# Designing a minibinder against an ASCH domain protein

An exposed stretch of backbone, a hydrophobic patch and an acidic loop each make different demands on a binding partner. Backbone needs hydrogen bonds in the right register, nonpolar surface needs a matching shape, and carboxylates need water or polar partners. The site considered here, on an ASCH domain-containing protein from Nitrobacteraceae, presents all three to a minibinder of 67 residues.

Target sequence: MTIEGDTKAIAWWVLADFHPFTTEVRGIPVGQIRKGWCKATEFRKDLIPRHLLFEGGGDAMEASHQSFAIEGNFDGSATKQVALVGVYEDCKGARGRFVMILDLPAGGKPSIRLLEAVKTPHQYTALSLQDDKTIVVWSCMDCDDFAKLKWDRKRRKFAWLPQPSSD

Starting binder: MNFVERIVQRVLDRLERRFGEPIDPTIDARPIDDGDPNRWRVDLRMRPSARIVRALLRILGFRLVSA

In silico complex, binder last:
């Protein structure tokens, strides 16, 4: 088959090639996040080169109700939490993406409640929060590639919900 | 691989994981020689899948020229 187009029409989330450059996330040193990681950087819009954000449509991420960090009480506790996404590089130079949930206790240090990581060259990850406190973890902006993360009250942990049927 | 071929490969790898379908693509991308460096033609050989093709075209903002 033959397809044709203009590279300016390609979504910026496909074009991004982000290399992590920090050694801590939210004050947590990378070695305390995952042994064997050398760099990890939280995704932020201001880290995306402006030439990847094409003119004329505005920020498609905002229009898709996606963000790189969300705050809340995802487990119904009084402790504030943040869910965030980013990229990592292990000490062998392999790259991947991660989703992390932190507890943010008043007057205390952030602590990790969940860390999920995938070794992949495909770095885009974003978050949405549903009204029932389900966290939607997106792998794309304008497609149906997502997974749902929710607090399991019986098991007292965050768990991935079953995937919906494809189609 | 040129930059457009890498992009097409990345999108197809995501769609393969999402739909659980092996794609096995051969990708040959080249500029359209019309004075616009942003215009590209991609010759693509892959396992038939209408939903993967629709998703690919939507994500890239490209159009089908010939099946």
């Amino acid at each position: 088959m033959t397809i044709e187009g203009d590279t300016k029409a390609i979504a910026w989330w496909v074009l991004a090639d982000f290399h992590p450059f920090t050694t801590e996330v939210r004050g947590i040193p990378v070695g305390q996040i995952r042994k064997g990681w050398c760099k990890a950087t939280e995704f932020r819009k201001d880290l995306i080169p402006r030439h990847l954000l094409f003119e004329g449509g505005g920020d498609a991420m905002e229009a898709s109700h996606q963000s790189f960090a969300i705050e809340g009480n995802f487990d119904g506790s009084a402790t504030k939490q943040v869910a965030l996404v980013g990229v990592y590089e292990d000490c062998k130079g392999a790259r991947g993406r991660f989703v992390m949930i932190l507890d943010l206790p008043a007057g205390g240090k952030p602590s990790i409640r969940l860390l999920e990581a995938v070794k992949t060259p495909h770095q885009y990850t974003a978050l949405s929060l549903q009204d029932d406190k389900t966290i939607v973890v997106w792998s794309c902006m304008d497609c149906d590639d997502f997974a749902k993360l929710k607090w399991d009250r019986k098991r007292r942990k965050f768990a991935w919900l079953p995937q919906p049927s494809s189609d | 691989m040129n930059f457009v071929e890498r992009i097409v490969q990345r999108v197809l790898d995501r769609l393969e994981r999402r739909f659980g379908e092996p794609i096995d693509p051969t990708i040959d991308a080249r500029p359209i020689d019309d004075g616009d460096p942003n215009r590209w033609r991609v010759d693509l050989r892959m396992r038939p899948s209408a939903r993967i093709v629709r998703a690919l075209l939507r994500i890239l903002g490209f159009r089908l020229v010939s099946a």

All structures and outcomes here come from computed models of the complex, not from measurement.

In the starting model, binder strands 2 and 3 hydrogen-bond to the target's N-terminal strand, M1 to D6. Binder helix 1 lies against target I10, W13, V14 and L15 and extends toward H122 and the acidic loop around D144. Helix 2 adds nonpolar contacts. Each variant is made from the best design so far, the incumbent, and compared with it.

## 1. D13H

D13H, in binder helix 1, leaves predicted affinity essentially unchanged. The aspartate only grazes target H122, and the histidine finds no stable partner. Removing a negative charge at this fringe position appears to matter little, and the starting design remains the incumbent.

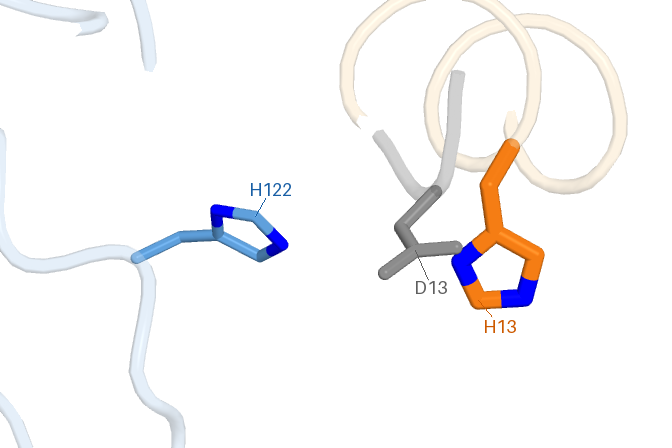
D13H beside target H122, with the old side chain in gray, the new one in orange and target residues in blue. Only one of the repeated predictions is pictured each time, with dashes for its possible hydrogen bonds; the text goes by what most predictions agree on, which may be fewer bonds.

## 2. S66R

The strand 3 edit S66R ranks level with the incumbent and is not kept. Like serine, arginine pairs with target T2 through the backbone and makes a further hydrogen bond to it. Elsewhere, binder R14 gains a salt bridge to target D145 and binder R58 meets target D142, without a net predicted benefit.

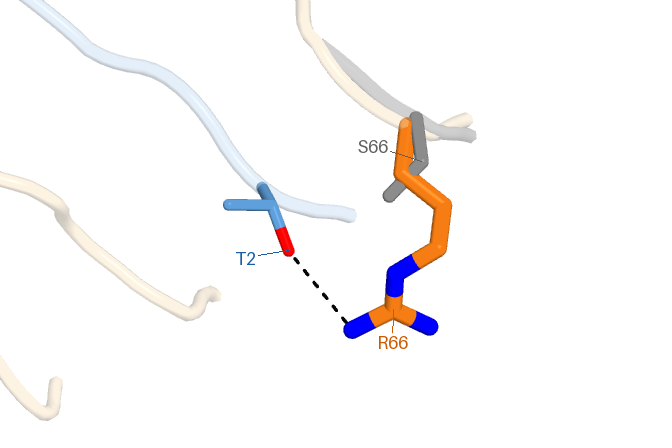
S66R near target T2, with the old binder laid onto the new pose.

## 3. R14E

Reversing a charge in helix 1 with R14E yields no appreciable change in predicted binding. Arginine rests against target W13 and H122 and hydrogen-bonds to the backbone of S139. Glutamate keeps only the H122 contact and forms a salt bridge with target R97, but lies near the like-charged D145. Neighboring arginines adjust too: binder R18 bridges to D145, while binder R17 comes close to R97. Gains and losses plausibly cancel, and the incumbent stands.

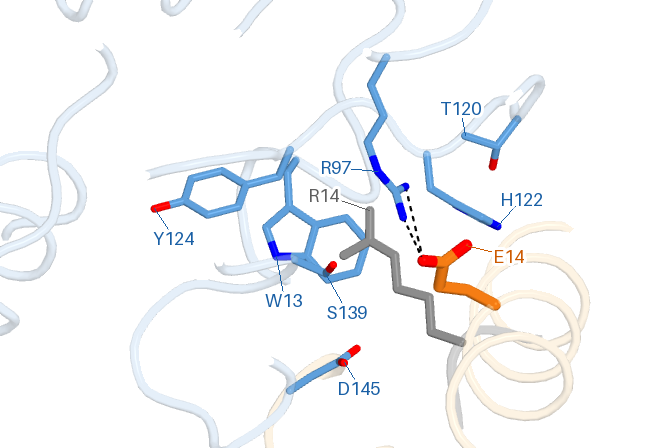
R14E among target W13, R97, H122, S139 and D145.

## 4. R10S

With R10S, also in helix 1, the prediction is about even. Serine gives up the arginine's packing against target H122 and makes no lasting contact, while binder R58 picks up a hydrogen bond to the backbone of target D142. In this design the long side chain seems dispensable, but the edit is not adopted.

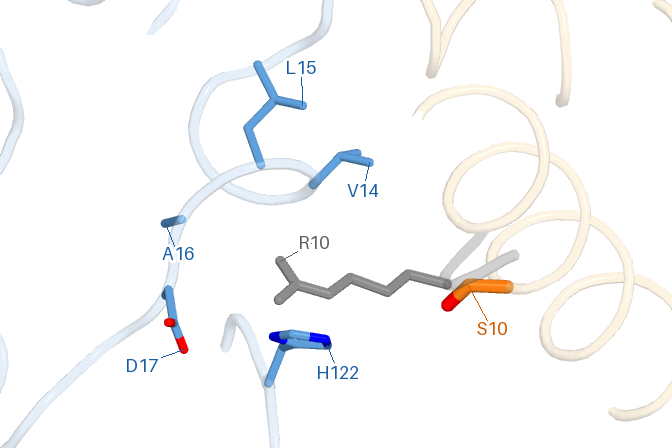
R10S with target V14, L15, A16 and H122.

## 5. F62H

F62H, in the loop before strand 3, is predicted to bind worse. Phenylalanine covers target I3, E4, G5, D6 and I10, where the strand leads toward the helical patch. The histidine variant has no reliable modelled pose, so its contacts cannot be read. A smaller, more polar ring is probably a poor substitute against the two isoleucines, and F62 stays.

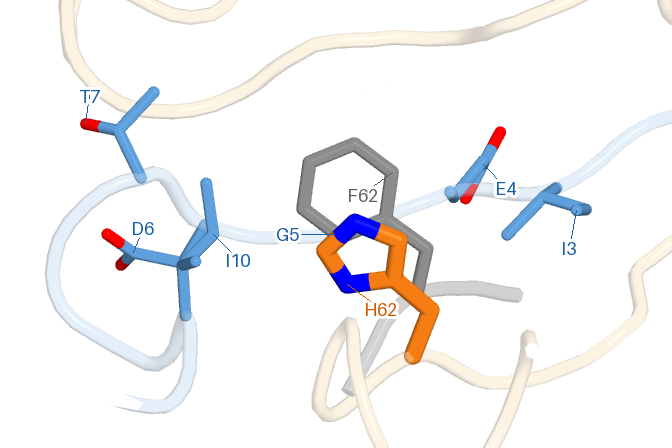
F62H beside target I3 to T7 and I10.

## 6. N38F

N38F, in the loop before strand 2, neither gains nor loses in the ranking. Both residues use their main chain to hydrogen-bond with target T7, and both lean on K8. Those bonds do not require the asparagine amide, which may explain why a ring is tolerated. Binder R14 and R18 also gain salt bridges to target D145, but the incumbent is unchanged.

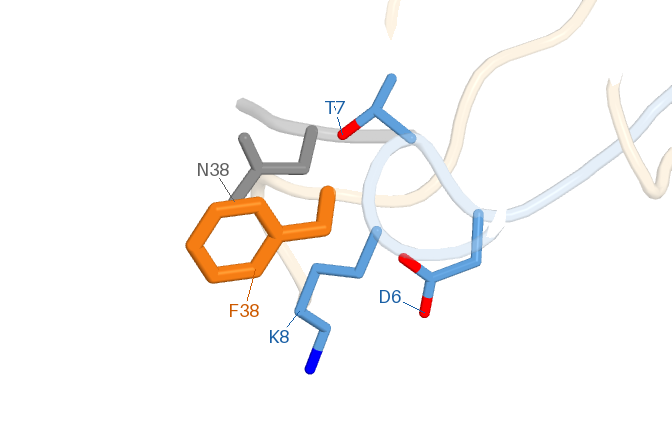
N38F next to target D6, T7 and K8.

## 7. V42K

The strand 2 edit V42K comes out behind in the prediction and is dropped. Valine pairs with the backbone of target I3 and packs against its side chain, whereas the lysine variant cannot be placed with confidence. Valine's branched, nonpolar shape suits both a strand and an isoleucine neighbor. Lysine likely forces a charge into a place where it is costly to strip of water.

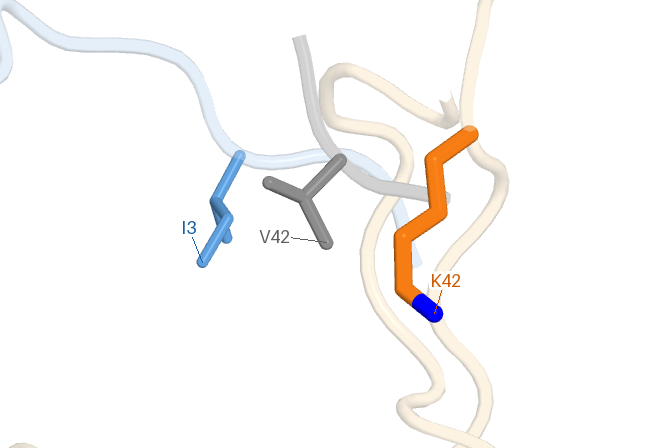
V42K at target I3, with the variant laid onto the earlier design's pose.

## 8. N38R

N38R is predicted to bind about as well as the incumbent. Arginine retains the backbone pairing with target T7 and the packing on K8, but loses the other hydrogen bond to T7 and brings a positive charge near the lysine. Water may screen that repulsion, and a new salt bridge from binder R14 to target D145 may offset it. The edit is set aside.

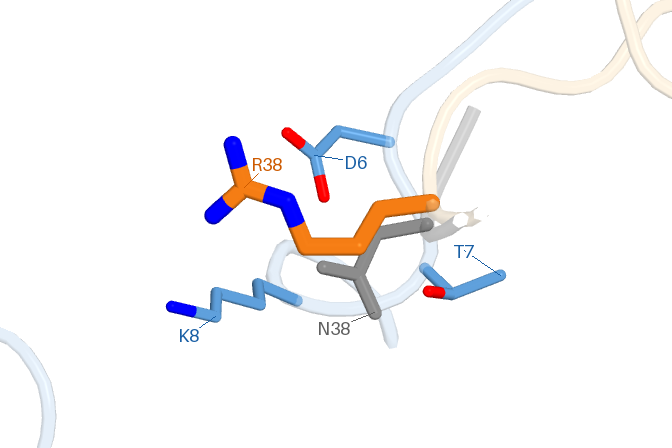
N38R alongside target D6, T7 and K8.

## 9. R14Y

With R14Y in helix 1, predicted affinity is higher. Tyrosine preserves the packing against target W13 and H122 and exchanges the hydrogen bond to the S139 backbone for one to D145. A rigid aromatic ring plausibly fits these ring-bearing neighbors better than arginine or glutamate does, while its hydroxyl suits the carboxylate. This variant becomes the incumbent.

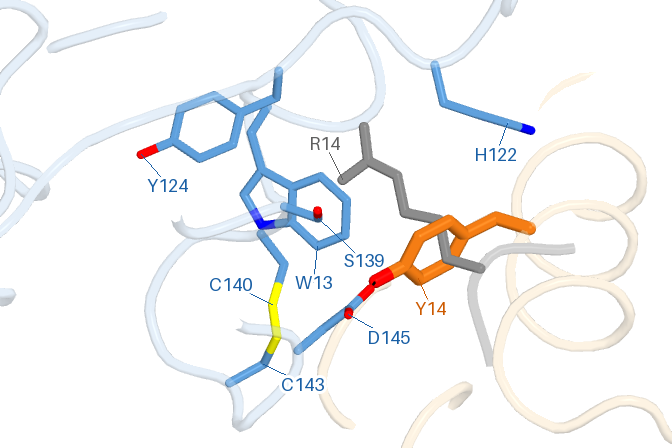
R14Y with target W13, H122, S139 and D145.

## 10. L56I

L56I, in helix 2, ties with the incumbent in the prediction and is not retained. Either isomer makes only glancing contact with target I3, so moving the branch point probably changes little. Binder N38 gains a hydrogen bond to target T7, while binder L44 loses its packing on I3.

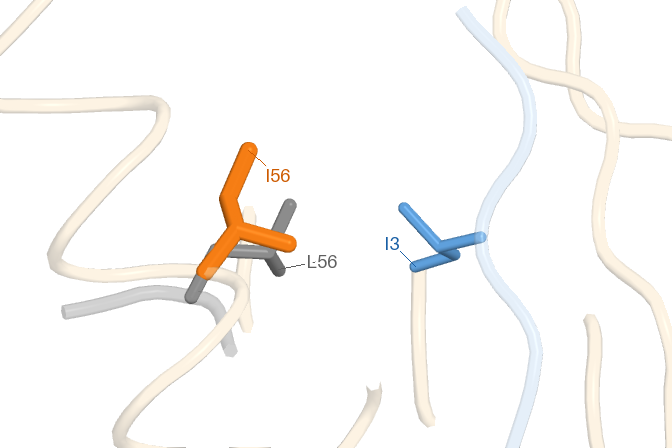
L56I near target I3.

## 11. N38Q

Lengthening the loop amide with N38Q leaves the ranking much as it was. Glutamine keeps the main-chain bonds to target T7 and the packing on K8, and adds a hydrogen bond to that lysine. Such a bond may gain little over those both partners can make with water. N38 stays, although aromatic, basic and amide replacements all prove acceptable in the models.

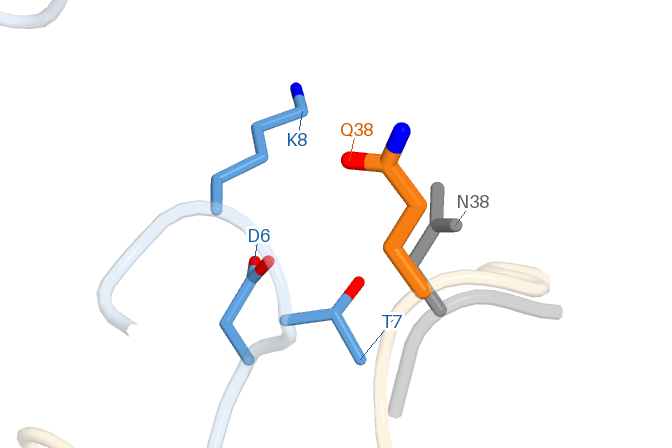
N38Q beside target D6, T7 and K8.

## 12. S66Y

For S66Y in strand 3, predicted affinity holds steady. Tyrosine replaces serine's additional hydrogen bond to target T2 with packing, and the backbone pairing survives. Since serine, arginine and tyrosine fare alike, the main chain seems to do the important work here. The incumbent keeps its serine.

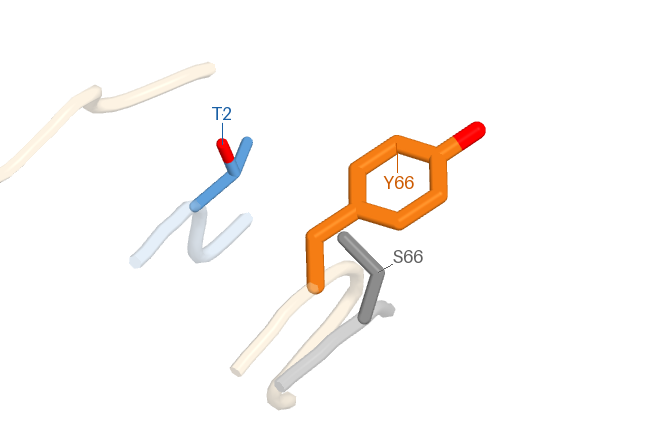
S66Y against target T2.

## 13. I7M

The helix 1 edit I7M is superior by the score and is carried forward alongside R14Y. Methionine touches the same target residues as isoleucine, I10 and L15, and binder R10 now packs on L15 as well. The unbranched, flexible side chain may mold more closely to this hydrophobic patch and let the helix settle, though the contacts alone do not establish that.

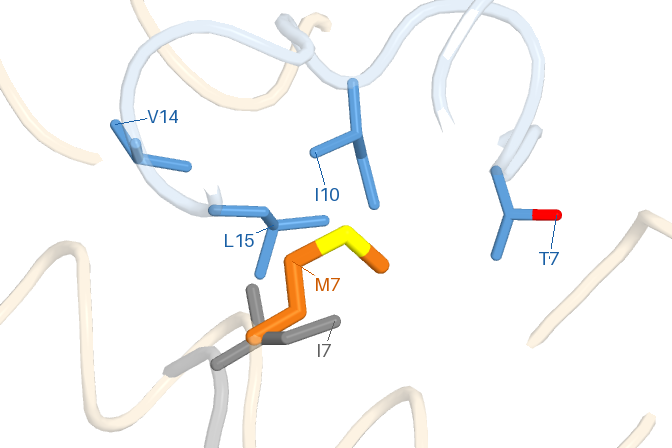
I7M among target T7, I10, V14 and L15.

## 14. R10N

R10N, in helix 1, is predicted to bind far worse and is discarded. In the incumbent, arginine hydrogen-bonds to the backbone of target V14 and lies against L15. Asparagine merely brushes V14, L15 and H122, and binder R18 loses its packing on target D144.

The earlier R10S was tolerated, but it was made before R14Y and I7M, when the arginine packed on H122. R10 seems to have acquired a role that needs its reach, although a difference between serine and asparagine cannot be excluded.

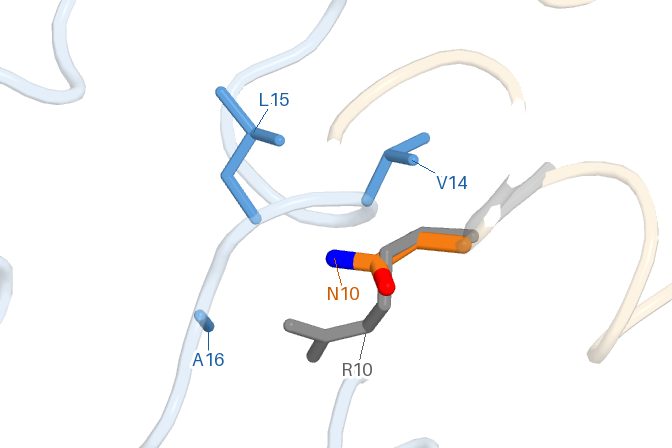
R10N with target V14, L15 and A16.

## 15. Y14Q

Y14Q, further along helix 1, comes out far behind in the prediction. Tyrosine packs on target W13, H122 and D145 and hydrogen-bonds to D145, whereas glutamine holds no persistent contact. Binder R10 also loses its bond to the V14 backbone, and binder R18 its salt bridge and packing with target D144.

These wider losses suggest that position 14 helps anchor the helix. Arginine and glutamate each found partners here in the starting design, but glutamine has neither their charge nor tyrosine's ring. Y14 is retained.

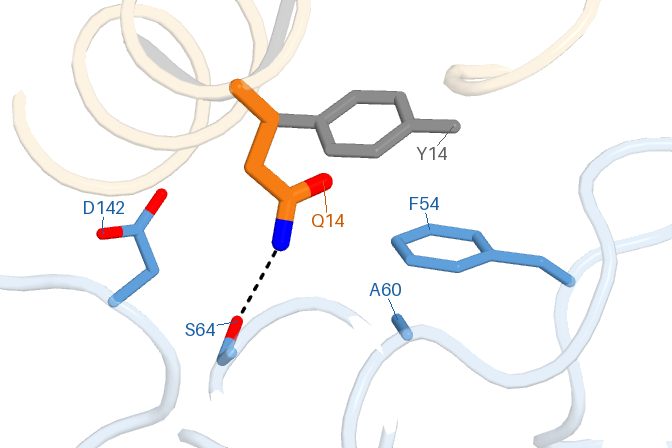
Y14Q with target F54, A60, S64 and D142, the old binder laid onto the new pose.

## 16. F3E

F3E, near the start of helix 1, ranks better and joins R14Y and I7M in the incumbent. Phenylalanine packs on target L15, while glutamate makes no steady contact, so any benefit is probably indirect. Binder V4 now meets target T7, binder Y14 meets target V14, and binder I59 forms a backbone hydrogen bond with target A11. Binder R18 gives up packing on target D144.

Removing the bulky ring may let the binder sit more closely. Glutamate near a helix's N-terminus also generally suits the helix dipole, but this variant cannot separate the two effects.

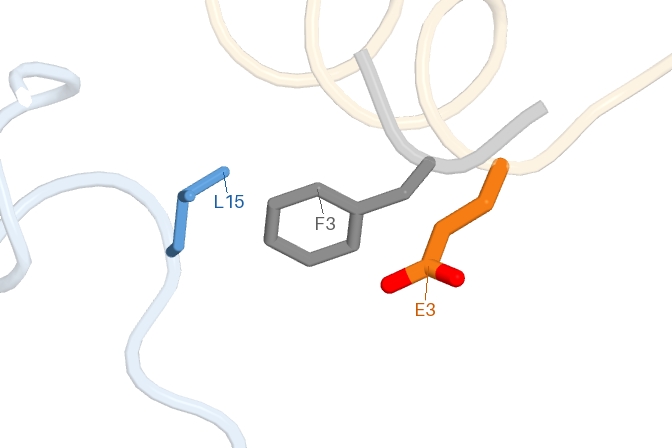
F3E near target L15.

## 17. L12I

L12I makes no clear difference to predicted binding and is left out. Neither side chain at this helix 1 position engages the target, and the swap preserves size and hydrophobicity. A hydrogen bond appears between binder R51 and target S166 without moving the ranking.

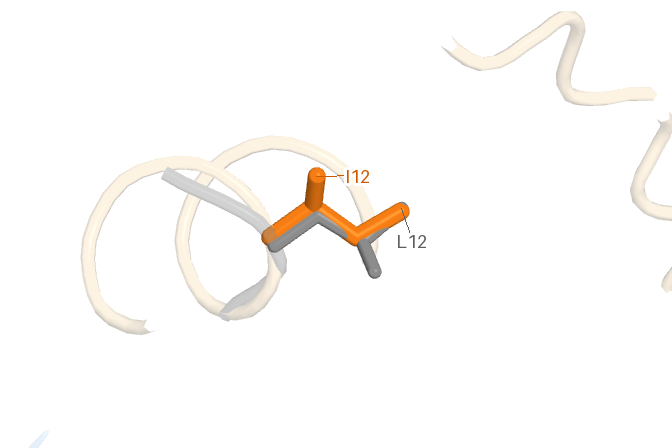
L12I, with no target residue close enough to be drawn.

## 18. Q9R

With Q9R, predicted affinity is lower, so the incumbent stands. Neither glutamine nor arginine at this helix 1 position has a steady target partner, and the contacts do not explain the loss. Extra positive charge on an already arginine-rich helix is one untested possibility.

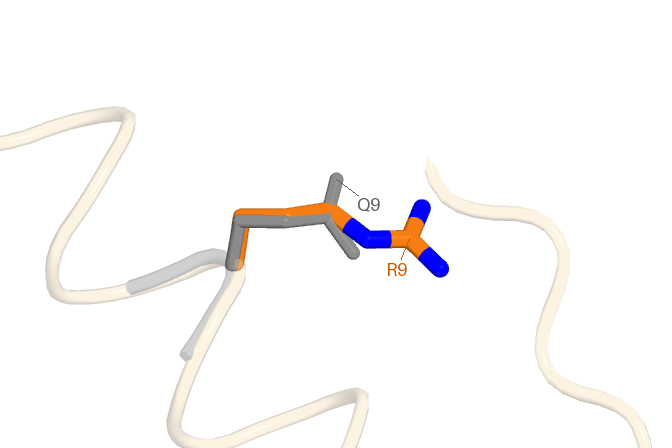
Q9R, with no target residue near enough to appear.

## 19. R39H

The strand 2 edit R39H is on a par with the incumbent in the prediction and is not taken up. Arginine only skims target E4, G5 and D6, while histidine packs on G5. Despite the nearby acids, the arginine makes no salt bridge, which may be why its charge is expendable.

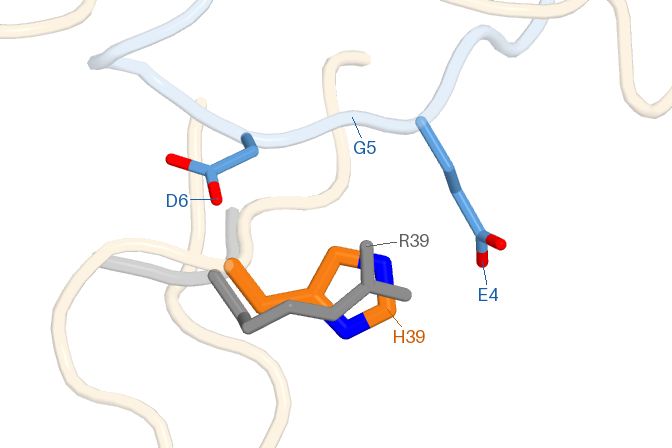
R39H beside target E4, G5 and D6.

## The resulting design

The best design overall is the one from variant 16, F3E/I7M/R14Y. It is predicted to bind far better than the starting design, and its interface is modelled with confidence.

Final binder: MNEVERMVQRVLDYLERRFGEPIDPTIDARPIDDGDPNRWRVDLRMRPSARIVRALLRILGFRLVSA

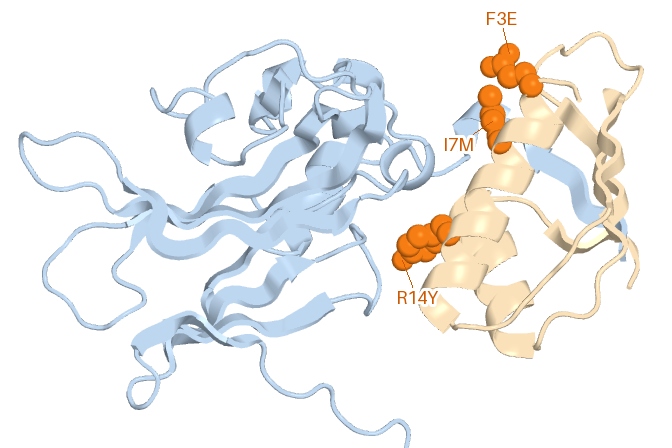
The final complex, with the target in pale blue, the binder in pale orange and side chains that differ from the start as orange spheres.

## What this target wants from a binder

The predictions favor a binder that pairs with the target's N-terminal backbone, here through W40, V42 and L44 on strand 2 and R63, V65 and S66 on strand 3. Nonpolar side chains should accompany that pairing, notably V42 against target I3 and F62 across I3 to T7. Binder R41 and R63 form salt bridges with target E4, though neither was varied. Positions 38 and 66 bond mainly through backbone and accept diverse side chains.

Helix 1 carries all the predicted gains. The models favor flexible, nonpolar methionine at position 7 against target I10 and L15, and tyrosine at 14 to pack on W13, V14 and H122 and hydrogen-bond to D145. With those in place, position 10 favors a long hydrogen-bond donor: its arginine reaches the backbone of target V14, A16 and P121 in the final model. Position 3 does better with glutamate than with phenylalanine, despite losing contact. Binder R18 and R58 complement target D144 and D142, but their contributions are untested.

The predictions argue against lysine at 42, histidine at 62, neutral amides at 10 and 14, and arginine at 9. They also give little reward for extra polar contacts at the rim, which repeatedly appear without improving the ranking.